# Designing a minibinder against NEURL4

This site on human Neuralized-like protein 4 (NEURL4) poses a mixed chemical problem: its strands expose aliphatic and aromatic side chains, while its loops carry prolines and charges of both signs. A binder must cover the greasy surface while accommodating those charges, here using two helices of an 80-residue chain.

Target sequence: TLEFLENHGKNILLSNGNRTATRVASYNQGIVVINQPLVPQLLVQVRIDFLNRQWTSSLVLGVITCAPERLNFPASACALKRAAWLLRGRGVFHNGLKICEKFGPNLDTCPEGTILGLRLDSSGGLHLHVNGVDQGVAVPDVPQPCHALVDLYGQCEQVTIVNP

Starting binder: SKYRVTIEVEGDPEALKRVALMIRWVAEKLGLKVEIEVKDGKLRITIEGLSEELAKELAEYLKLLAEDWGLKVEVKIEES

Co-folded model of the target and the binder:
Amino acid sequence: TLEFLENHGKNILLSNGNRTATRVASYNQGIVVINQPLVPQLLVQVRIDFLNRQWTSSLVLGVITCAPERLNFPASACALKRAAWLLRGRGVFHNGLKICEKFGPNLDTCPEGTILGLRLDSSGGLHLHVNGVDQGVAVPDVPQPCHALVDLYGQCEQVTIVNP
Amino acid sequence: SKYRVTIEVEGDPEALKRVALMIRWVAEKLGLKVEIEVKDGKLRITIEGLSEELAKELAEYLKLLAEDWGLKVEVKIEES
């Protein structure tokens, strides 16, 4: 079953059988990783449960290809310069380089209840889903194995893994 | 002034193919003109018309990308 890994950001508390992650302090140190690697048949979905509008930026969603169980996470996902493909706001970032200015909706404006999904296609392309709607290929070829990552940053204080 | 980034990569042929496709995709997304050629069993990739700042950023990105695919890489930046 899908769960968040016990290795996570310092400000994260896991609950609900490790399917719910809550950032319990500050605005950062909120990186969580899904325990199973992505495969073409797997759609990983999280629901945004709680937002705090005090902050202007919100969650970051993406994948990493390094082994996650013992990784030292930085304070935010955007500090990752290797093995990271990230969606932030409207941008797509690969290893710290902003590749695309506009892809899919602005994650900084997604309301509570939004369900965000990630999957690989048969060519290794990374797809974003928003409330069940495929937004297309964000990154054309992600090395496998890779794991879905959520950074409960800024506005985003809680997410829950949900089944399709 | 404009700058040019040149990388030469070598290694597993399948990794070279995949890296070349990724670099073309990245260049397209950034609106950059890229030349890719094969010479002496190596892949040579040249991107021109860059600001100094973008050239430095792109050179680091390309180096790390190639290394992440297990390829041997050499990178240089030149004012053009």

All structures and effects described here are computed, not measured. Each candidate is compared with the parent sequence, the best design up to that point.

## The strand surface

Q: Binder Val26 rests on target Ile99, and binder Leu65 only grazes target His94. What do V26I and L65W do together?

A: They are predicted to strengthen binding slightly, and both enter the parent sequence. Ile26 stays on Ile99, Trp65 lies against target Trp85 and His94, and binder Met22 also reaches Trp85. The larger side chains probably cover more surface, though their contributions cannot be separated here.

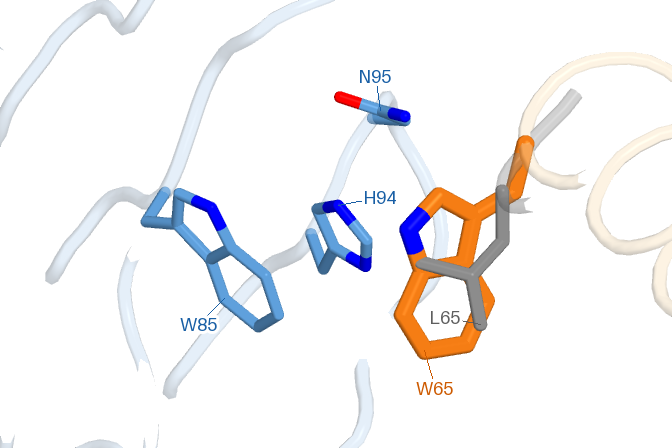
L65W beside target Trp85, His94 and Asn95, with the old side chain gray, the new one orange and target residues blue. Throughout, dashed lines are the polar contacts of just the one model drawn; only those that persist from model to model count as bonds in the text.

Q: Binder Lys2, in a loop, has no lasting target contact, while Trp65 meets target Trp85 and His94. What follows from K2R with W65L?

A: This candidate is predicted to weaken binding and is dropped. Arg2 also stays clear of the target, and Leu65 keeps His94 but misses Trp85. Losing the broad indole ring is the likelier cause.

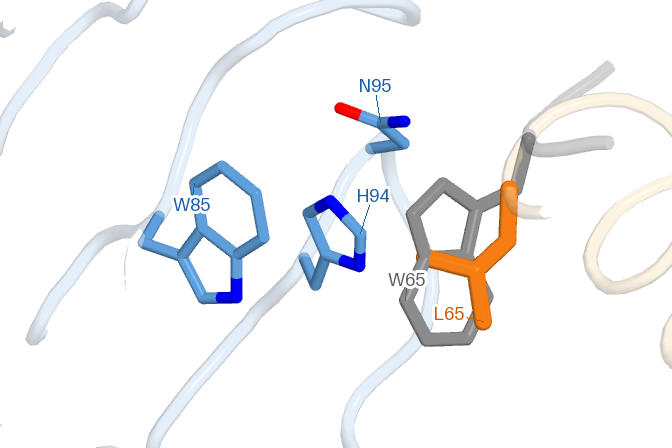
W65L near target Trp85, His94 and Asn95.

Q: Binder Leu30 touches target Ile99. What if L30M accompanies W65L, which replaces the ring on target Trp85 and His94?

A: Slightly weaker binding is predicted, so the parent sequence stands. Met30 spans target Leu97 and Ile99, and binder Lys29 picks up Ile99, but Leu65 hardly reaches His94. The loss at position 65 may outweigh the added contacts.

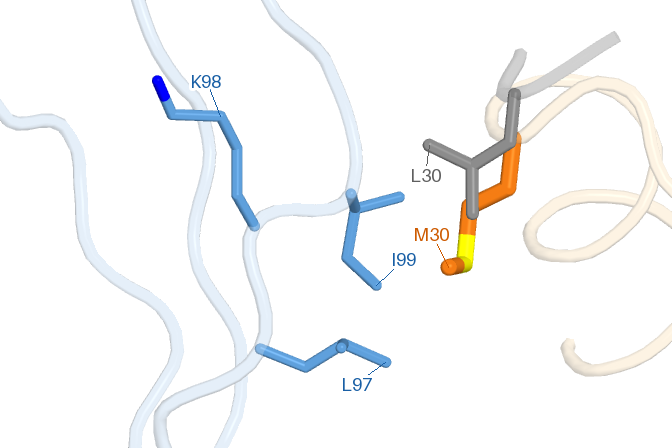
L30M alongside target Leu97, Lys98 and Ile99.

Q: With binder Ile26 on target Ile99 and Trp65 on target Trp85 and His94, how does I26F plus W65L fare?

A: The pair is predicted to weaken binding greatly and is discarded. No reliable bound arrangement emerges, so new contacts cannot be read. Phenylalanine may be too bulky at position 26, but W65L could share the blame.

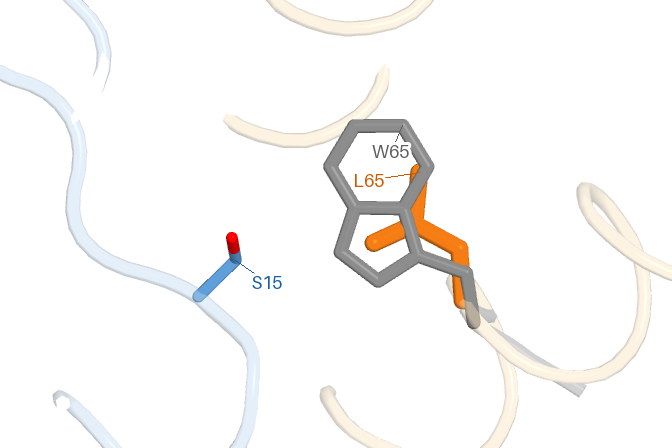
W65L, with the old binder overlaid on the new pose and target Ser15 drawn.

## The Asp141 loop and Leu97

Q: Binder Arg18 forms a salt bridge with target Asp141, and binder Leu58 skims target Leu97. What comes of R18Y and L58M?

A: Predicted binding strengthens greatly, and both substitutions carry forward. Tyr18 hydrogen-bonds to the backbone of Asp141 and leans on that residue and target Pro143, while Met58 settles against Leu97. Binder Met22 loses Asp141, and Trp65 loses target Trp85. A ring that offers both a hydrogen bond and a face for proline may suit this loop better than a flexible charge, though Met58 could contribute too.

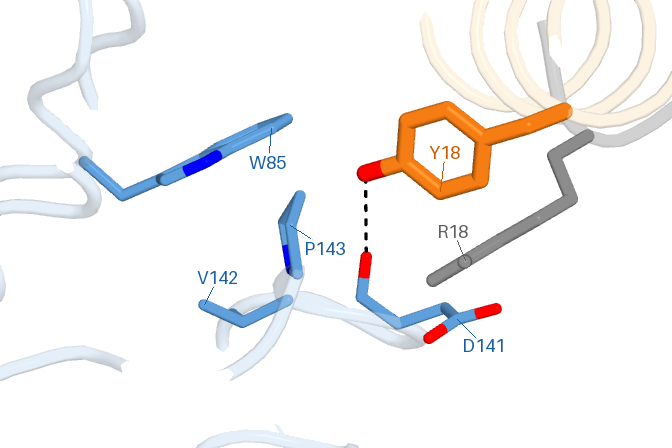
R18Y among target Trp85, Asp141, Val142 and Pro143.

Q: Binder Tyr18 holds target Asp141 and Pro143, Met58 meets target Leu97, and Trp65 meets target His94. What about Y18R, M58L and W65F?

A: Together they are predicted to weaken binding, and none is kept. Arg18 restores the salt bridge, Leu58 leaves the target, and Phe65 retains His94. Binder Met22, Trp25 and Lys29 gain target Asp141, Trp85 and Ile99, respectively. These gains apparently do not repay undoing the previous pair, and the effect of Phe65 itself remains unclear.

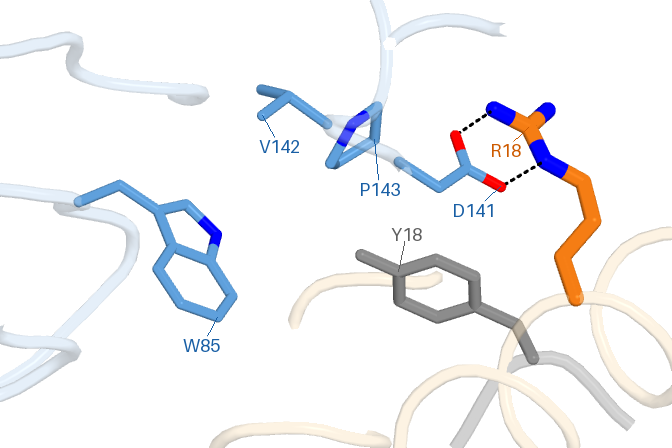
Y18R with target Trp85, Asp141, Val142 and Pro143.

## Around Arg82 and Trp85

Q: Binder Asp68 makes a salt bridge with target Arg82. What does D68E alone do?

A: It is predicted to weaken binding sharply, so Asp68 stays. The binder can no longer be placed with confidence. Since the charge is unchanged, glutamate's extra methylene may upset the geometry of the bridge.

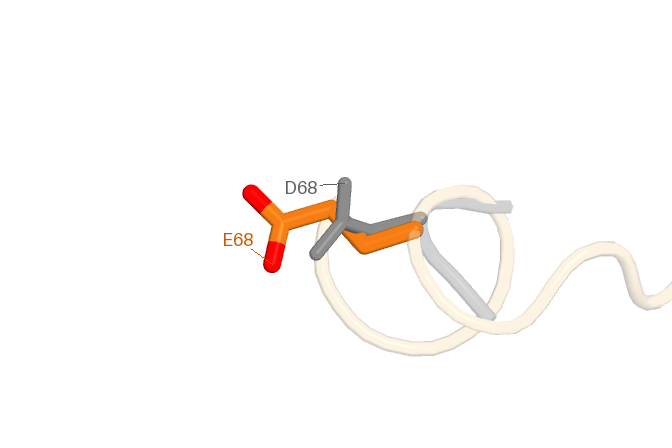
D68E, with the old binder overlaid on the new pose and no target residue near enough to draw.

Q: Binder Met22 lies against target Trp85 and Pro140. What happens when M22L joins D68E, at the partner of target Arg82?

A: Much weaker binding is again predicted, and the parent sequence is unchanged. The pose is too uncertain to interpret. D68E alone does similar damage, so this says little about Leu22.

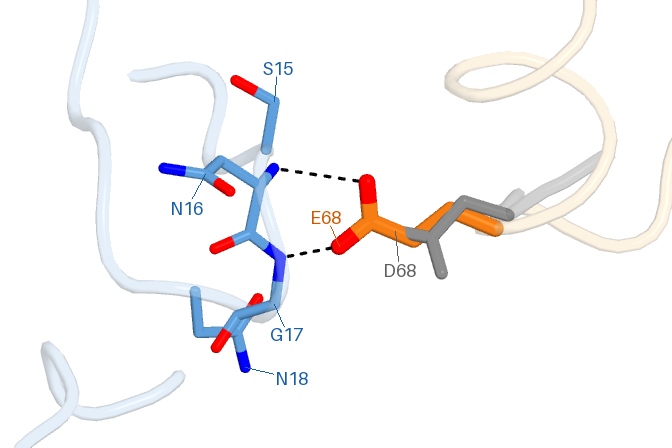
D68E, with the old binder overlaid on the new pose near target Ser15, Asn16, Gly17 and Asn18.

## Leu97 and Ile99

Q: Binder Leu30 still sits on target Ile99. How does L30M fare by itself?

A: The substitution is predicted to strengthen binding and is adopted. Met30 touches both Leu97 and Ile99 on the target, probably because a longer, unbranched chain can stretch between them. This suggests that W65L masked its benefit earlier, although the parent sequence has since changed.

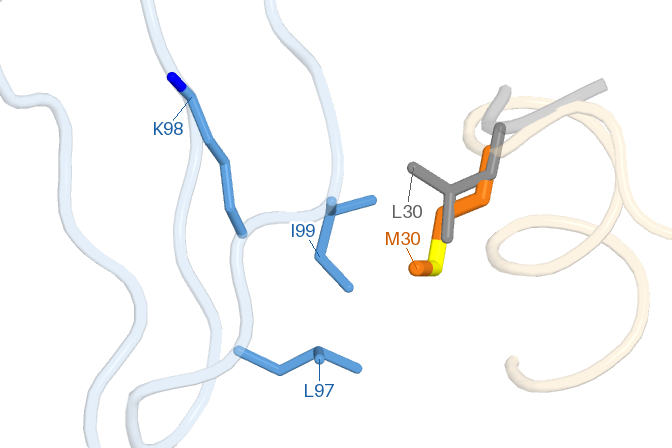
L30M next to target Leu97, Lys98 and Ile99.

Q: Binder Ile26 also contacts target Ile99. What is the effect of I26Y?

A: Modelled binding weakens greatly, and Ile26 remains. No trustworthy pose is found. With valine and isoleucine accommodated and both aromatic candidates faring badly, this position probably lacks room for a ring.

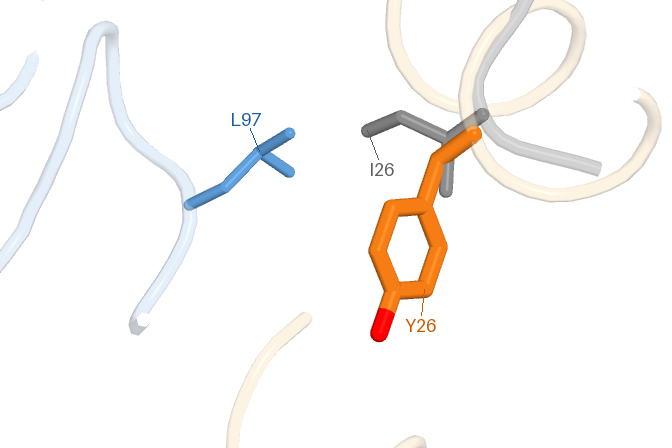
I26Y, with the old binder overlaid on the new pose and target Leu97 drawn.

## Asp141 and His94

Q: Binder Leu21 has no consistent target partner, while Trp65 rests on target His94. What do L21R and W65L bring?

A: The combination is predicted to weaken binding greatly and is set aside. Arg21 forms a salt bridge with target Asp141, but Leu65 merely brushes target His94 and Asn95. Binder Met22 trades target Pro140 for Asp141, Met30 loses target Leu97, and Lys29 gains target Cys100. Such scattered changes suggest that the binder shifts on the site.

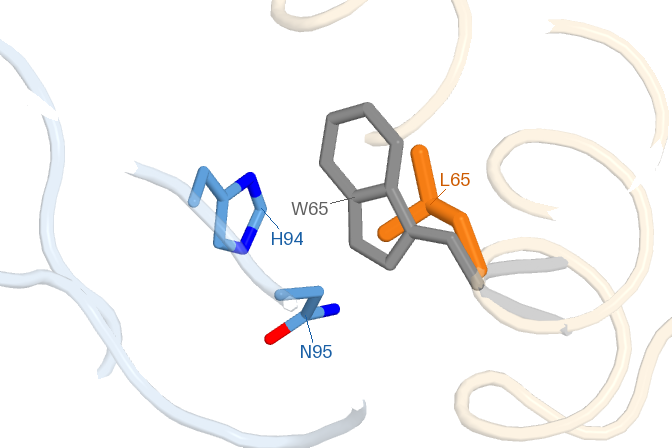
W65L beside target His94 and Asn95.

Q: And what does L21R do alone, at that same unengaged binder position?

A: Slightly stronger binding is predicted, and Arg21 joins the parent sequence. It bridges to target Asp141, plausibly supplying the charge pairing that binder Arg18 once offered. This candidate differs from the previous one only at position 65, which ties that large loss to W65L.

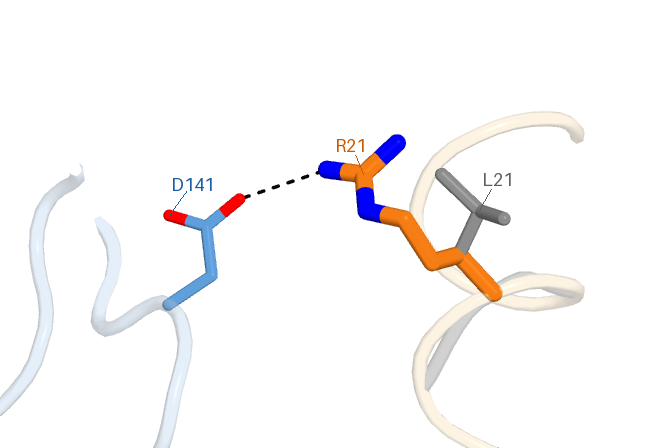
L21R with target Asp141.

## Across both binder helices

Q: Binder Glu57 lies against target Leu97. How does E57L compare?

A: Predicted binding is essentially unchanged, and Glu57 is retained. Leu57 makes no persistent target contact, binder Asp68 adds packing against target Arg82, and Trp25 loses target Val139. The contact at position 57 seems to contribute little.

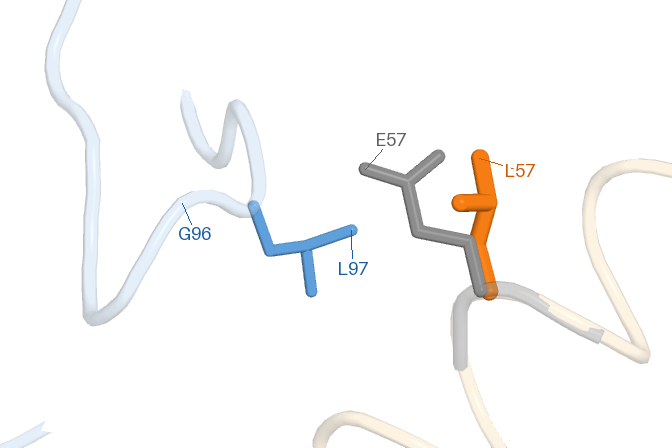
E57L near target Gly96 and Leu97.

Q: Binder Met22 touches target Trp85 and Pro140, Leu64 has no stable contact, and Trp65 touches target His94. What results from M22L, L64E and W65L?

A: This candidate is predicted to weaken binding greatly and is not kept. Leu22 retains only Trp85, while Glu64 and Leu65 just graze target Lys81 and His94, respectively. Binder Tyr18 loses target Pro143, Lys29 loses target Ile99, and Trp25 swaps target Val139 for Ala138. Poorer packing is the likely cause, with W65L a suspect but not isolated.

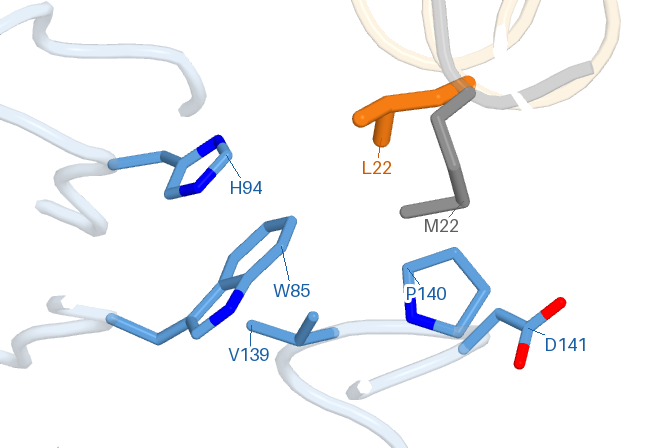
M22L among target Trp85, His94, Val139, Pro140 and Asp141.

## The whole interface

The best design carries R18Y, L21R, V26I, L30M, L58M and L65W. It has a confidently modelled interface and is predicted to bind far more strongly than the starting binder.

Final sequence: SKYRVTIEVEGDPEALKYVARMIRWIAEKMGLKVEIEVKDGKLRITIEGLSEELAKEMAEYLKLWAEDWGLKVEVKIEES

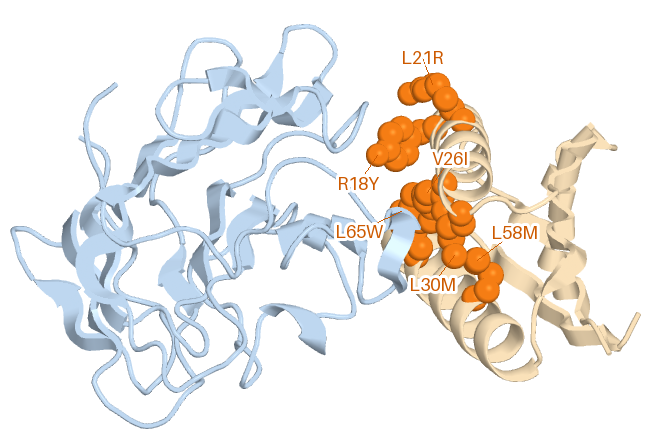
The final complex, with the target pale blue, the binder pale orange and side chains that differ from the start as orange spheres.

Along the target's Asp141 loop, the predictions favor tyrosine at binder position 18 for backbone hydrogen bonding and proline packing, with a small gain from arginine at 21. Binder Met22 and Trp25 cover target Pro140, and binder Trp69 covers target Pro143.

Over target Leu97 and Ile99, they favor a compact aliphatic residue at 26 and flexible methionines at 30 and 58, though Met58 shares its evidence with Tyr18. Target His94 is best served by tryptophan at 65, alongside a hydrogen bond from binder Tyr61, and target Arg82 by aspartate at 68. The predictions argue against aromatic rings at 26, leucine at 65 and glutamate at 68.